A nanobody on the helices of FlaF: learning from single and paired edits

The target is FlaF, a regulator of flagellum biosynthesis, from Hyphomicrobiales; the chain shown may be one domain of the protein. The binder is a nanobody, a single antibody domain that reaches its target mainly through three loops, CDR1, CDR2 and CDR3. Both chains are numbered sequentially from their first residue, so the binder's numbers do not follow an antibody numbering scheme.

Target sequence: MYKLSYAEIMEGDLREARAREQIAIDHGIELMKRAEAEGGSSPQMSEALQYVQRLWVFFIENLTDPDNELAAPVKGDLISIGLWAIAEADRILADPSTGFAALIDVNKAIRDGLA

Starting binder sequence: QVQLVESGGGLVQPGGSLRLSCAASGFTFSGASMNWYRQVPGQGLEWVTSIFIGGFTLYADSVKGRFTVSRDNPKSTVSLQMNSLKPEDTGVYYCMALEDIYEIQEHWGQGTQVTVSS

Backbone model:
């Protein structure tokens, strides 16, 4: 009885956290798509890229939390993907001709994997 | 000293195949994501594919299904198998290592030319 109640609480917390992560990633993708549609080196581009960078800093901090129970190879992949996303955002800021395609595709792949 | 040396580029006909290799030294290879970019004439750098430290791979839509990235951590090498090559794949291919130390560090190779032409 008590064991089942504890397990239900833990599962609920994990599912809610994944939904929040998916929503946050979707918002970043939407910002990037809007910036792409409105063209070039704009305030919208800077907003989208800074949001994506802050999002991945937050995810990396959570992944390095000792209480995070993801398997080590998965943590390693997600941390290294996050570092790549931060670096790619910096590259786009430095040269807008790079475009958003890579960053959008990678964030979509991660968003889909959270489901 | 960090070094990344690409090899395996060349001239190939459309529909052909090439295998690129990138030999790495001077850093902890297994702790870095390995990335392939290409410089197409008249365009900016284009991301092609990444293989992350746990082995997960991601590909640009333009190469998905045709290109396969792999890594050999004991030999400190990353490889890119390129099949069904098209003229639009022509460019200089660069290997890039991204380390996870307290700040992001990018290490770039010198590039290898791939030319797809009849």
């Amino acid at each position: 009885m008590y064991k089942l109640s504890y397990a239900e609480i833990m599962e609920g917390d994990l599912r809610e956290a994944r939904a929040r992560e998916q929503i946050a990633i979707d918002h970043g993708i939407e910002l990037m798509k809007r910036a792409e549609a409105e063209g070039g080196s704009s305030p919208q581009m800077s907003e989208a890229l800074q949001y994506v960078q802050r999002l991945w800093v937050f995810f990396i901090e959570n992944l390095t939390d000792p209480d995070n129970e993801l398997a080590a190879p998965v943590k390693g992949d997600l941390i290294s993907i996050g570092l790549w996303a931060i670096a790619e955002a910096d590259r786009i800021l430095a040269d807008p001709s790079t475009g958003f395609a890579a960053l959008i595709d990678v964030n979509k792949a991660i968003r889909d994997g959270l489901a | 000293q960090v070094q990344l040396v690409e090899s395996g580029g060349g001239l190939v006909q459309p529909g052909g195949s090439l295998r690129l290799s990138c030999a790495a030294s001077g850093f902890t290879f297994s702790g870095a994501s390995m990335n392939w970019y290409r410089q197409v004439p008249g365009q900016g750098l284009e991301w092609v594919t990444s293989i992350f430290i746990g082995g997960f791979t991601l590909y640009a839509d333009s190469v998905k299904g045709r290109f396969t990235v792999s890594r050999d951590n004991p030999k400190s090498t990353v490889s890119l198998q390129m099949n069904s090559l098209k003229p639009e794949d022509t460019g200089v291919y660069y290997c890039m290592a991204l380390e996870d130390i307290y700040e992001i560090q990018e290490h770039w190779g010198q590039g290898t030319q791939v030319t797809v032409s009849s």

Nobody has measured how tightly any of these proteins bind; the structures and the outcomes below are all computed.

In the starting model, the nanobody sits on a helical surface of FlaF. CDR2 lies along one part of it. Phe52 packs on the target's Asp77, Ser80, Ile81 and Trp84, Ile53 packs on Gly76 and Ser80, and the backbones of Gly54, Gly55 and Phe56 each hydrogen-bond to Asp77. In CDR3, Leu98 packs on target residues Leu83, Trp84 and Ala87, Asp100 on Leu83, and Ile104 on Leu83 and Ile86, while Glu106 forms a salt bridge with Arg91. The framework contributes too: Tyr37 hydrogen-bonds to Trp84, Glu88 and Arg91, and Trp47 packs on Trp84, Ala102 and Val106. Each mutant below is compared with the parent sequence, meaning the best design found up to that point.

The first mutant carries two edits, G54D in CDR2 and E106Q in CDR3. In the parent sequence, the backbone of Gly54 hydrogen-bonds to the target's Asp77, and Glu106 pairs with Arg91. Think of G54D with E106Q as a large predicted downgrade to binding; the parent sequence stays. The model cannot place either new residue with confidence. Glutamine has no charge to offer Arg91, and an aspartate near Asp77 adds like charge, so both edits are suspects, but the pair cannot say which matters more.

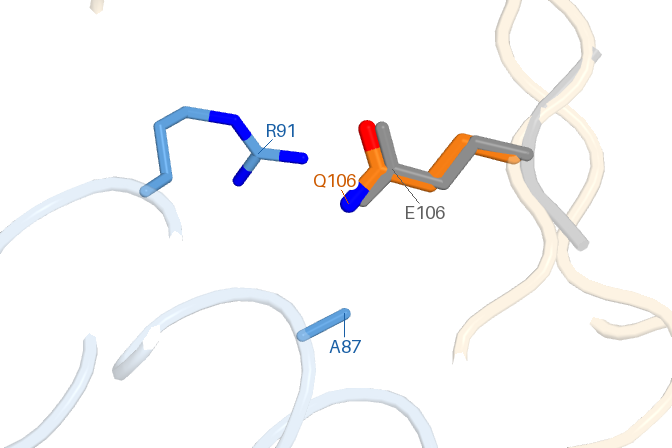
E106Q laid onto the earlier design's pose, with the old side chain in gray, the new one in orange and the target's Ala87 and Arg91 in blue. Dashes in these pictures mark polar contacts in a single prediction; the discussion ignores those that don't recur across predictions.

The next mutant combines L58N, at the end of CDR2, with L98A in CDR3. Leu58 packs on the target's Val106, and Leu98 on Leu83, Trp84 and Ala87. Model output for the pair is strongly impaired binding to the target, and the parent sequence is kept. Neither new residue has a reliable position. Both edits take away nonpolar surface, one by adding polarity and the other by shrinking the side chain, which probably weakens greasy contacts; their shares cannot be separated.

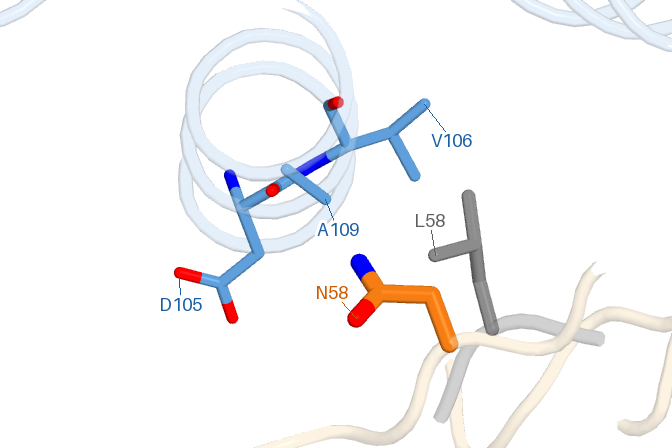
L58N beside the target's Asp105, Val106 and Ala109.

I53H is a single edit in CDR2, where Ile53 packs on the target's Gly76 and Ser80. With I53H, the overall complex seems more loosely bound in the model, by a plain margin, so the parent sequence is unchanged. His53 gains a hydrogen bond to Ser80 and still packs on it, but the contact with Gly76 goes, and so does the neighboring Gly55 backbone hydrogen bond to Asp77. The new polar contact apparently does not repay those losses.

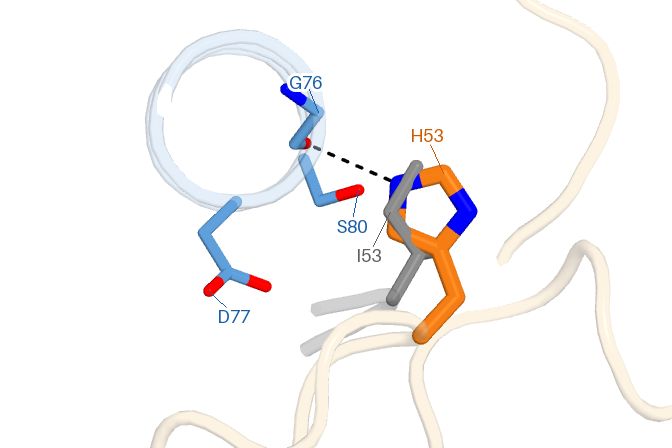
I53H beside the target's Gly76, Asp77 and Ser80.

The next edit, F52Y, adds one hydroxyl group to the ring of Phe52, which packs on the target's Asp77, Ser80, Ile81 and Trp84. The F52Y change seems to hurt predicted binding, plainly though not drastically, and is not carried forward. Tyr52 keeps Ser80, Ile81 and Trp84 but loses Asp77. A likely reason is that the added polar group suits this largely nonpolar contact less well.

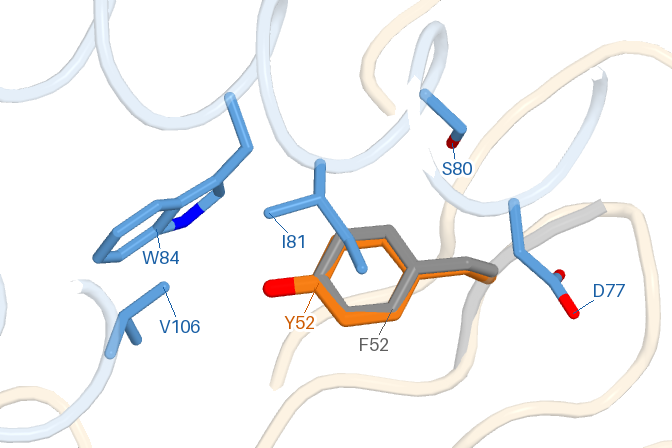
F52Y beside the target's Asp77, Ser80, Ile81, Trp84 and Val106.

Two edits come next: F52W, which enlarges the same aromatic residue, and L98H, which puts a polar ring where Leu98 packs on Leu83, Trp84 and Ala87. Computed for F52W with L98H: much weaker binding to the target. The parent sequence stands. Neither residue can be placed with confidence, so no contacts explain the result, and the mutant does not show whether the larger ring, the histidine or both are to blame.

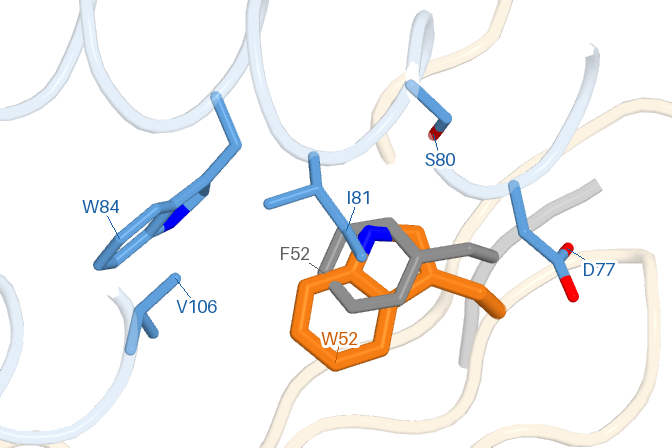
F52W beside the target's Asp77, Ser80, Ile81, Trp84 and Val106.

F52A cuts the side chain at position 52 down to a single methyl group. Think of F52A as a predicted downgrade to binding, plain in size; the parent sequence remains. Of the four target residues that Phe52 packs on, Ala52 keeps only Asp77. Binder residue Leu58 picks up a contact with Ile81, which evidently does not make up the difference. Lost nonpolar surface is the probable cause.

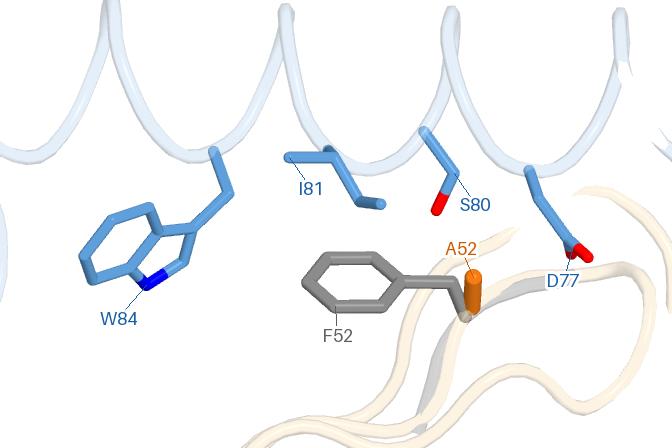
F52A beside the target's Asp77, Ser80, Ile81 and Trp84.

F52R replaces the same ring with a long, positively charged side chain. One might hope for attraction to the target's Asp77, one of the residues Phe52 packs on. Model output for F52R is nevertheless badly impaired binding to the target, and the edit is dropped. Arg52 has no dependable position. The likely difficulty is placing a charge where the parent sequence has a nonpolar ring against Ile81 and Trp84.

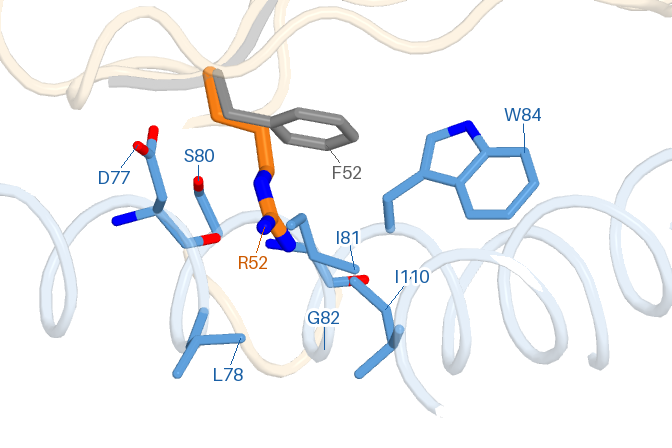
F52R laid onto the earlier design's pose, with the target's Asp77, Leu78, Ser80, Ile81, Gly82, Trp84 and Ile110.

F52L keeps position 52 nonpolar and fairly bulky but removes the aromatic ring. With F52L, the overall complex seems much more loosely bound in the model, and the parent sequence is retained. Leu52 cannot be placed reliably. The result suggests that greasiness alone is not enough and that the flat ring matters. Size does not order these edits neatly, however, since the smaller alanine is predicted to do less harm than leucine.

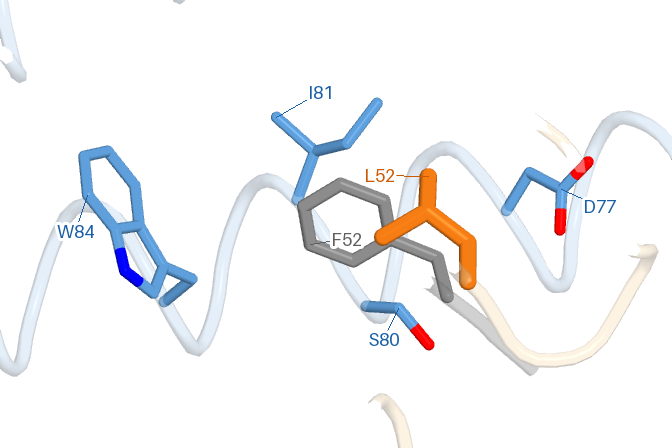
F52L beside the target's Asp77, Ser80, Ile81 and Trp84.

G54D now appears alone, at the glycine whose backbone hydrogen-bonds to the target's Asp77. The G54D change seems to hurt predicted binding, by a plain margin, and is not kept. Asp54 retains the backbone hydrogen bond and newly packs on Pro73, but its negative charge lies close to Asp77, and Gly55 loses its own backbone bond to that residue. Repulsion between like charges probably contributes. The earlier pair with E106Q fares worse than this, which suggests that losing the charge of Glu106 carries a cost of its own.

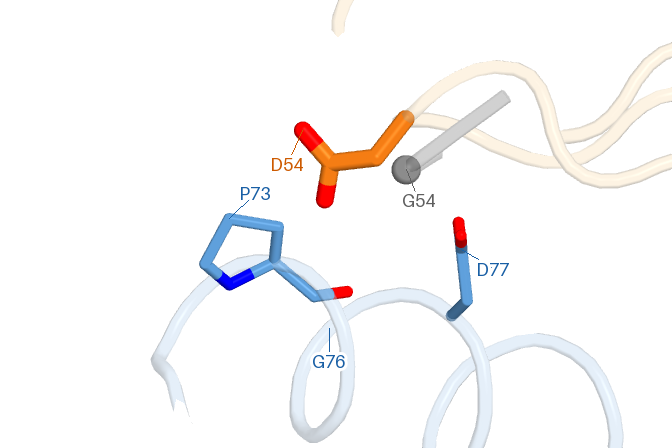
G54D beside the target's Pro73, Gly76 and Asp77.

The next mutant pairs S50V with L98E. Ser50 in CDR2 makes only slight contact with the target's Trp84, whereas Leu98 packs on Leu83, Trp84 and Ala87. Computed for S50V with L98E: far weaker binding to the target, so the parent sequence holds. Neither residue is placed with confidence. A charged glutamate among nonpolar neighbors is the likelier culprit, though S50V is never isolated and cannot be cleared.

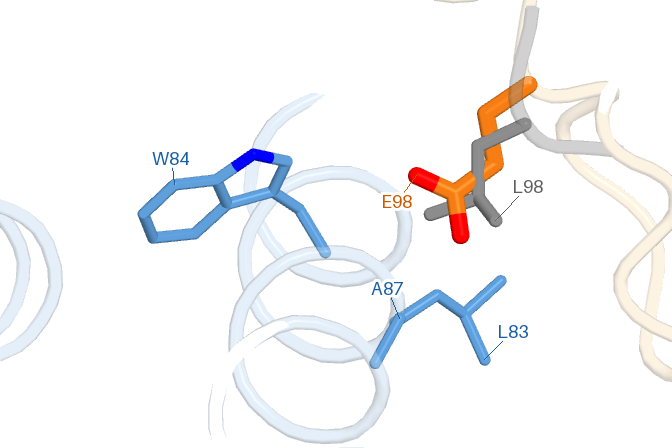
L98E beside the target's Leu83, Trp84 and Ala87.

D100A replaces a charged CDR3 residue with a small nonpolar one. Asp100 packs on the target's Leu83. Think of D100A as a predicted upgrade to binding, plain in size; it is carried forward, and the parent sequence now has Ala100. The contact with Leu83 remains. Alanine probably suits a leucine neighbor better than a charged side chain that prefers water.

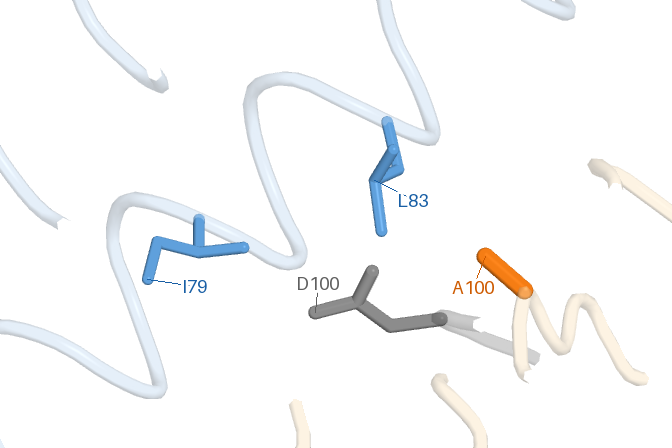
D100A beside the target's Ile79 and Leu83.

I53V trims one carbon from the CDR2 residue that, in the current parent sequence, packs on the target's Gly76 and Ser80 and hydrogen-bonds to Ser80 through its backbone. Model output for I53V is improved binding to the target, again by a plain margin, and Val53 joins the parent sequence. Every one of those contacts is the same afterward, so they do not explain the gain. They show only that the slightly smaller nonpolar side chain is tolerated here.

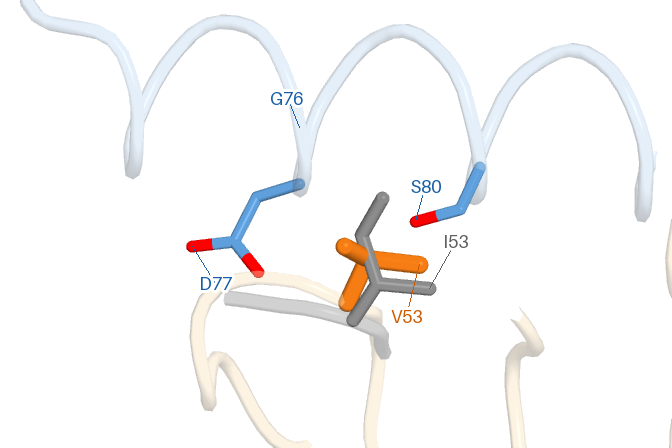
I53V beside the target's Gly76, Asp77 and Ser80.

Two edits follow together, S33A in CDR1 and F56K in CDR2. Ser33 makes only slight contact with the target's Ser80. Phe56 packs on Asp77 and Ile81, and its backbone hydrogen-bonds to Asp77. With S33A and F56K, the overall complex seems plainly more tightly bound in the model, and both edits enter the parent sequence. Lys56 keeps the backbone bond and the packing on Asp77 but gives up Ile81, while Tyr37 of the binder gains packing on Arg91. A positive lysine near a negative aspartate is a plausible source of the gain, but the two edits are never tested apart.

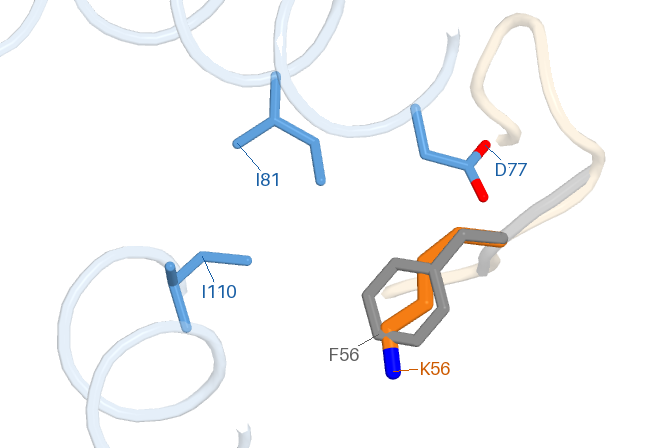
F56K beside the target's Asp77, Ile81 and Ile110.

F52I and G54N come next as a pair. Phe52 still packs on the target's Asp77, Ser80, Ile81 and Trp84, and the Gly54 backbone still bonds to Asp77. The F52I and G54N changes together seem to hurt predicted binding severely, and neither is kept. Neither new residue is confidently placed. The loss of the aromatic ring fits the result, as does a side chain added at glycine, and the mutant cannot divide the blame.

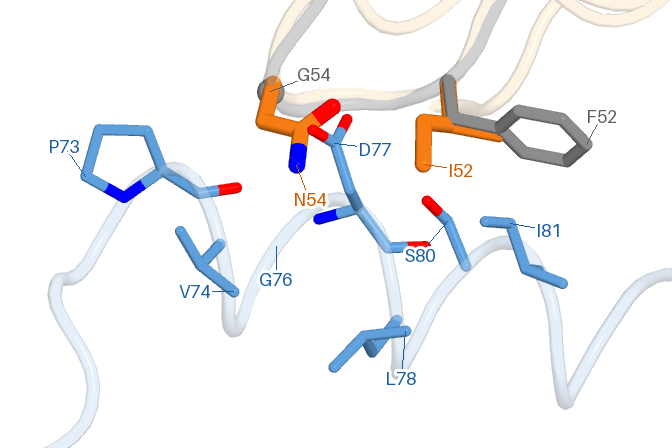
F52I and G54N laid onto the earlier design's pose, with the target's Pro73, Val74, Gly76, Asp77, Leu78, Ser80 and Ile81.

G54S makes a smaller change at that glycine, adding a short, uncharged side chain. Computed for G54S: much weaker binding to the target, and the parent sequence stands. Ser54 has no trustworthy position. Because serine carries no charge, repulsion from Asp77 cannot be the whole story at position 54; the likelier common problem is having any side chain there.

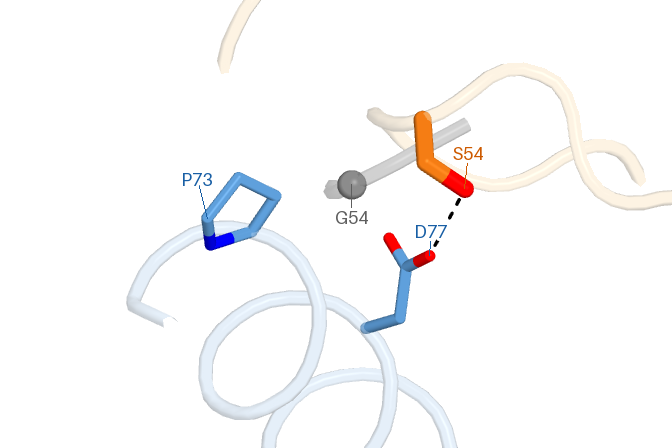
G54S beside the target's Pro73 and Asp77.

L98R puts a long, positive side chain where Leu98 packs on the target's Leu83, Trp84 and Ala87. Think of L98R as a large predicted downgrade to binding; it is not carried forward. Arg98 still packs on Leu83 and Trp84, but it loses Ala87 and brings its charge close to the target's Arg91. Elsewhere, Tyr37 loses its packing on Arg91, Ala100 on Leu83 and Ile104 on Ile86. New contacts from Leu58 to Ile81 and from the Asp61 backbone to Asp105 do not compensate. Like charges near Arg91 are a probable cause.

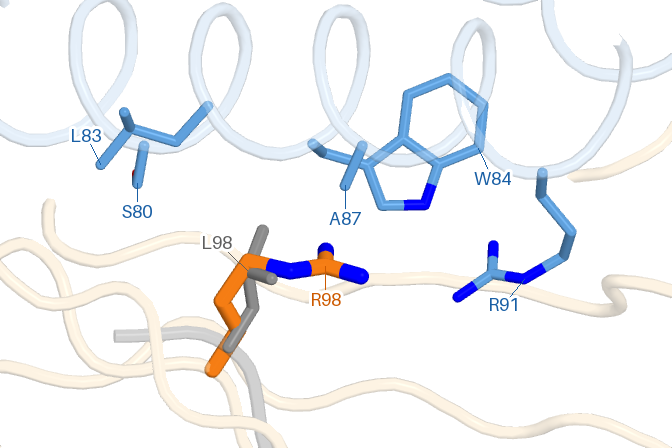
L98R beside the target's Ser80, Leu83, Trp84, Ala87 and Arg91.

L98I swaps the same leucine for a nonpolar side chain of equal size but different branching. Model output for L98I is essentially unaltered binding to the target, and the parent sequence keeps Leu98. Ile98 packs on Leu83 and Trp84 but not Ala87, while Glu106 and Trp108 gain packing on Arg91. Preserved size and greasiness probably account for the even result.

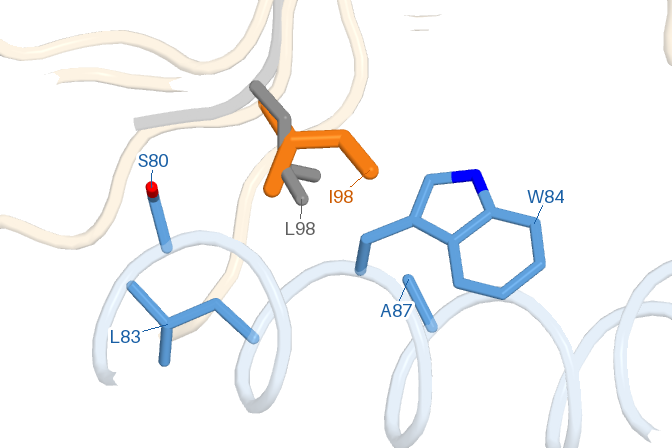
L98I beside the target's Ser80, Leu83, Trp84 and Ala87.

The next mutant joins F52L with G54N, again touching the ring that packs on Asp77, Ser80, Ile81 and Trp84 and the glycine whose backbone bonds to Asp77. With F52L and G54N, the overall complex seems far more loosely bound in the model, and the parent sequence is unchanged. Neither residue is placed reliably. F52L alone had already fared very badly, so this pair says little new about asparagine.

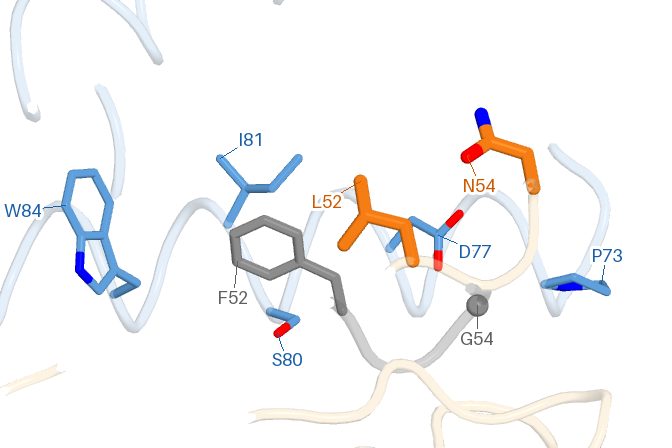
F52L and G54N beside the target's Pro73, Asp77, Ser80, Ile81 and Trp84.

The best design overall is therefore the parent sequence as it now stands, with S33A, I53V, F56K and D100A. It is predicted to bind far better than the starting design, with a confidently modeled interface.

Final binder sequence: QVQLVESGGGLVQPGGSLRLSCAASGFTFSGAAMNWYRQVPGQGLEWVTSIFVGGKTLYADSVKGRFTVSRDNPKSTVSLQMNSLKPEDTGVYYCMALEAIYEIQEHWGQGTQVTVSS

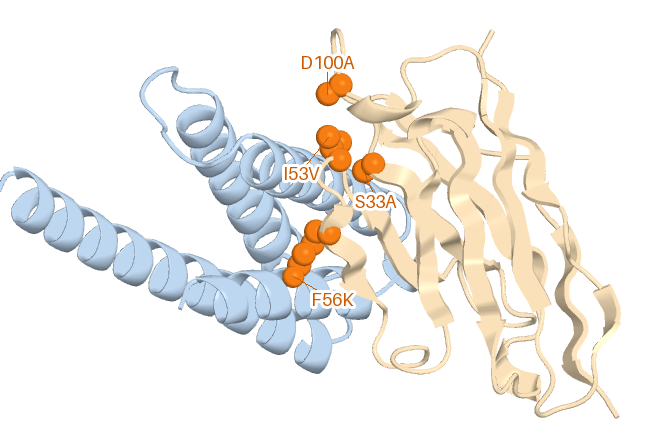
The whole final complex, with the target in pale blue, the binder in pale orange, and the side chains that differ from the start as orange spheres.

What does this target want from a binder? The predictions favor a phenylalanine at position 52, set against Asp77, Ser80, Ile81 and Trp84 of FlaF. Tyrosine, alanine, arginine and leucine all fare worse there alone, and tryptophan and isoleucine appear only in failing pairs. Position 98 calls for a nonpolar side chain of leucine's size against Leu83, Trp84 and Ala87: isoleucine does as well, and arginine does much worse. Alanine, histidine and glutamate also fare badly there, though always beside a second edit.

Position 54 is best left as glycine, since both aspartate and serine hurt on their own. At position 53 a compact nonpolar residue is favored, with valine ahead of isoleucine and histidine behind. At position 100 a small nonpolar residue beside Leu83 looks better than a charged one. Near Asp77, lysine at position 56 is promising, although its benefit is not separated from that of S33A. Glu106 is worth keeping for its salt bridge with Arg91, and Leu58 for its packing on Val106, with the caution that each was changed only alongside another edit. Above all, the predictions advise against putting charge into the nonpolar contacts around Leu83 and Trp84, negative charge beside Asp77, or positive charge beside Arg91.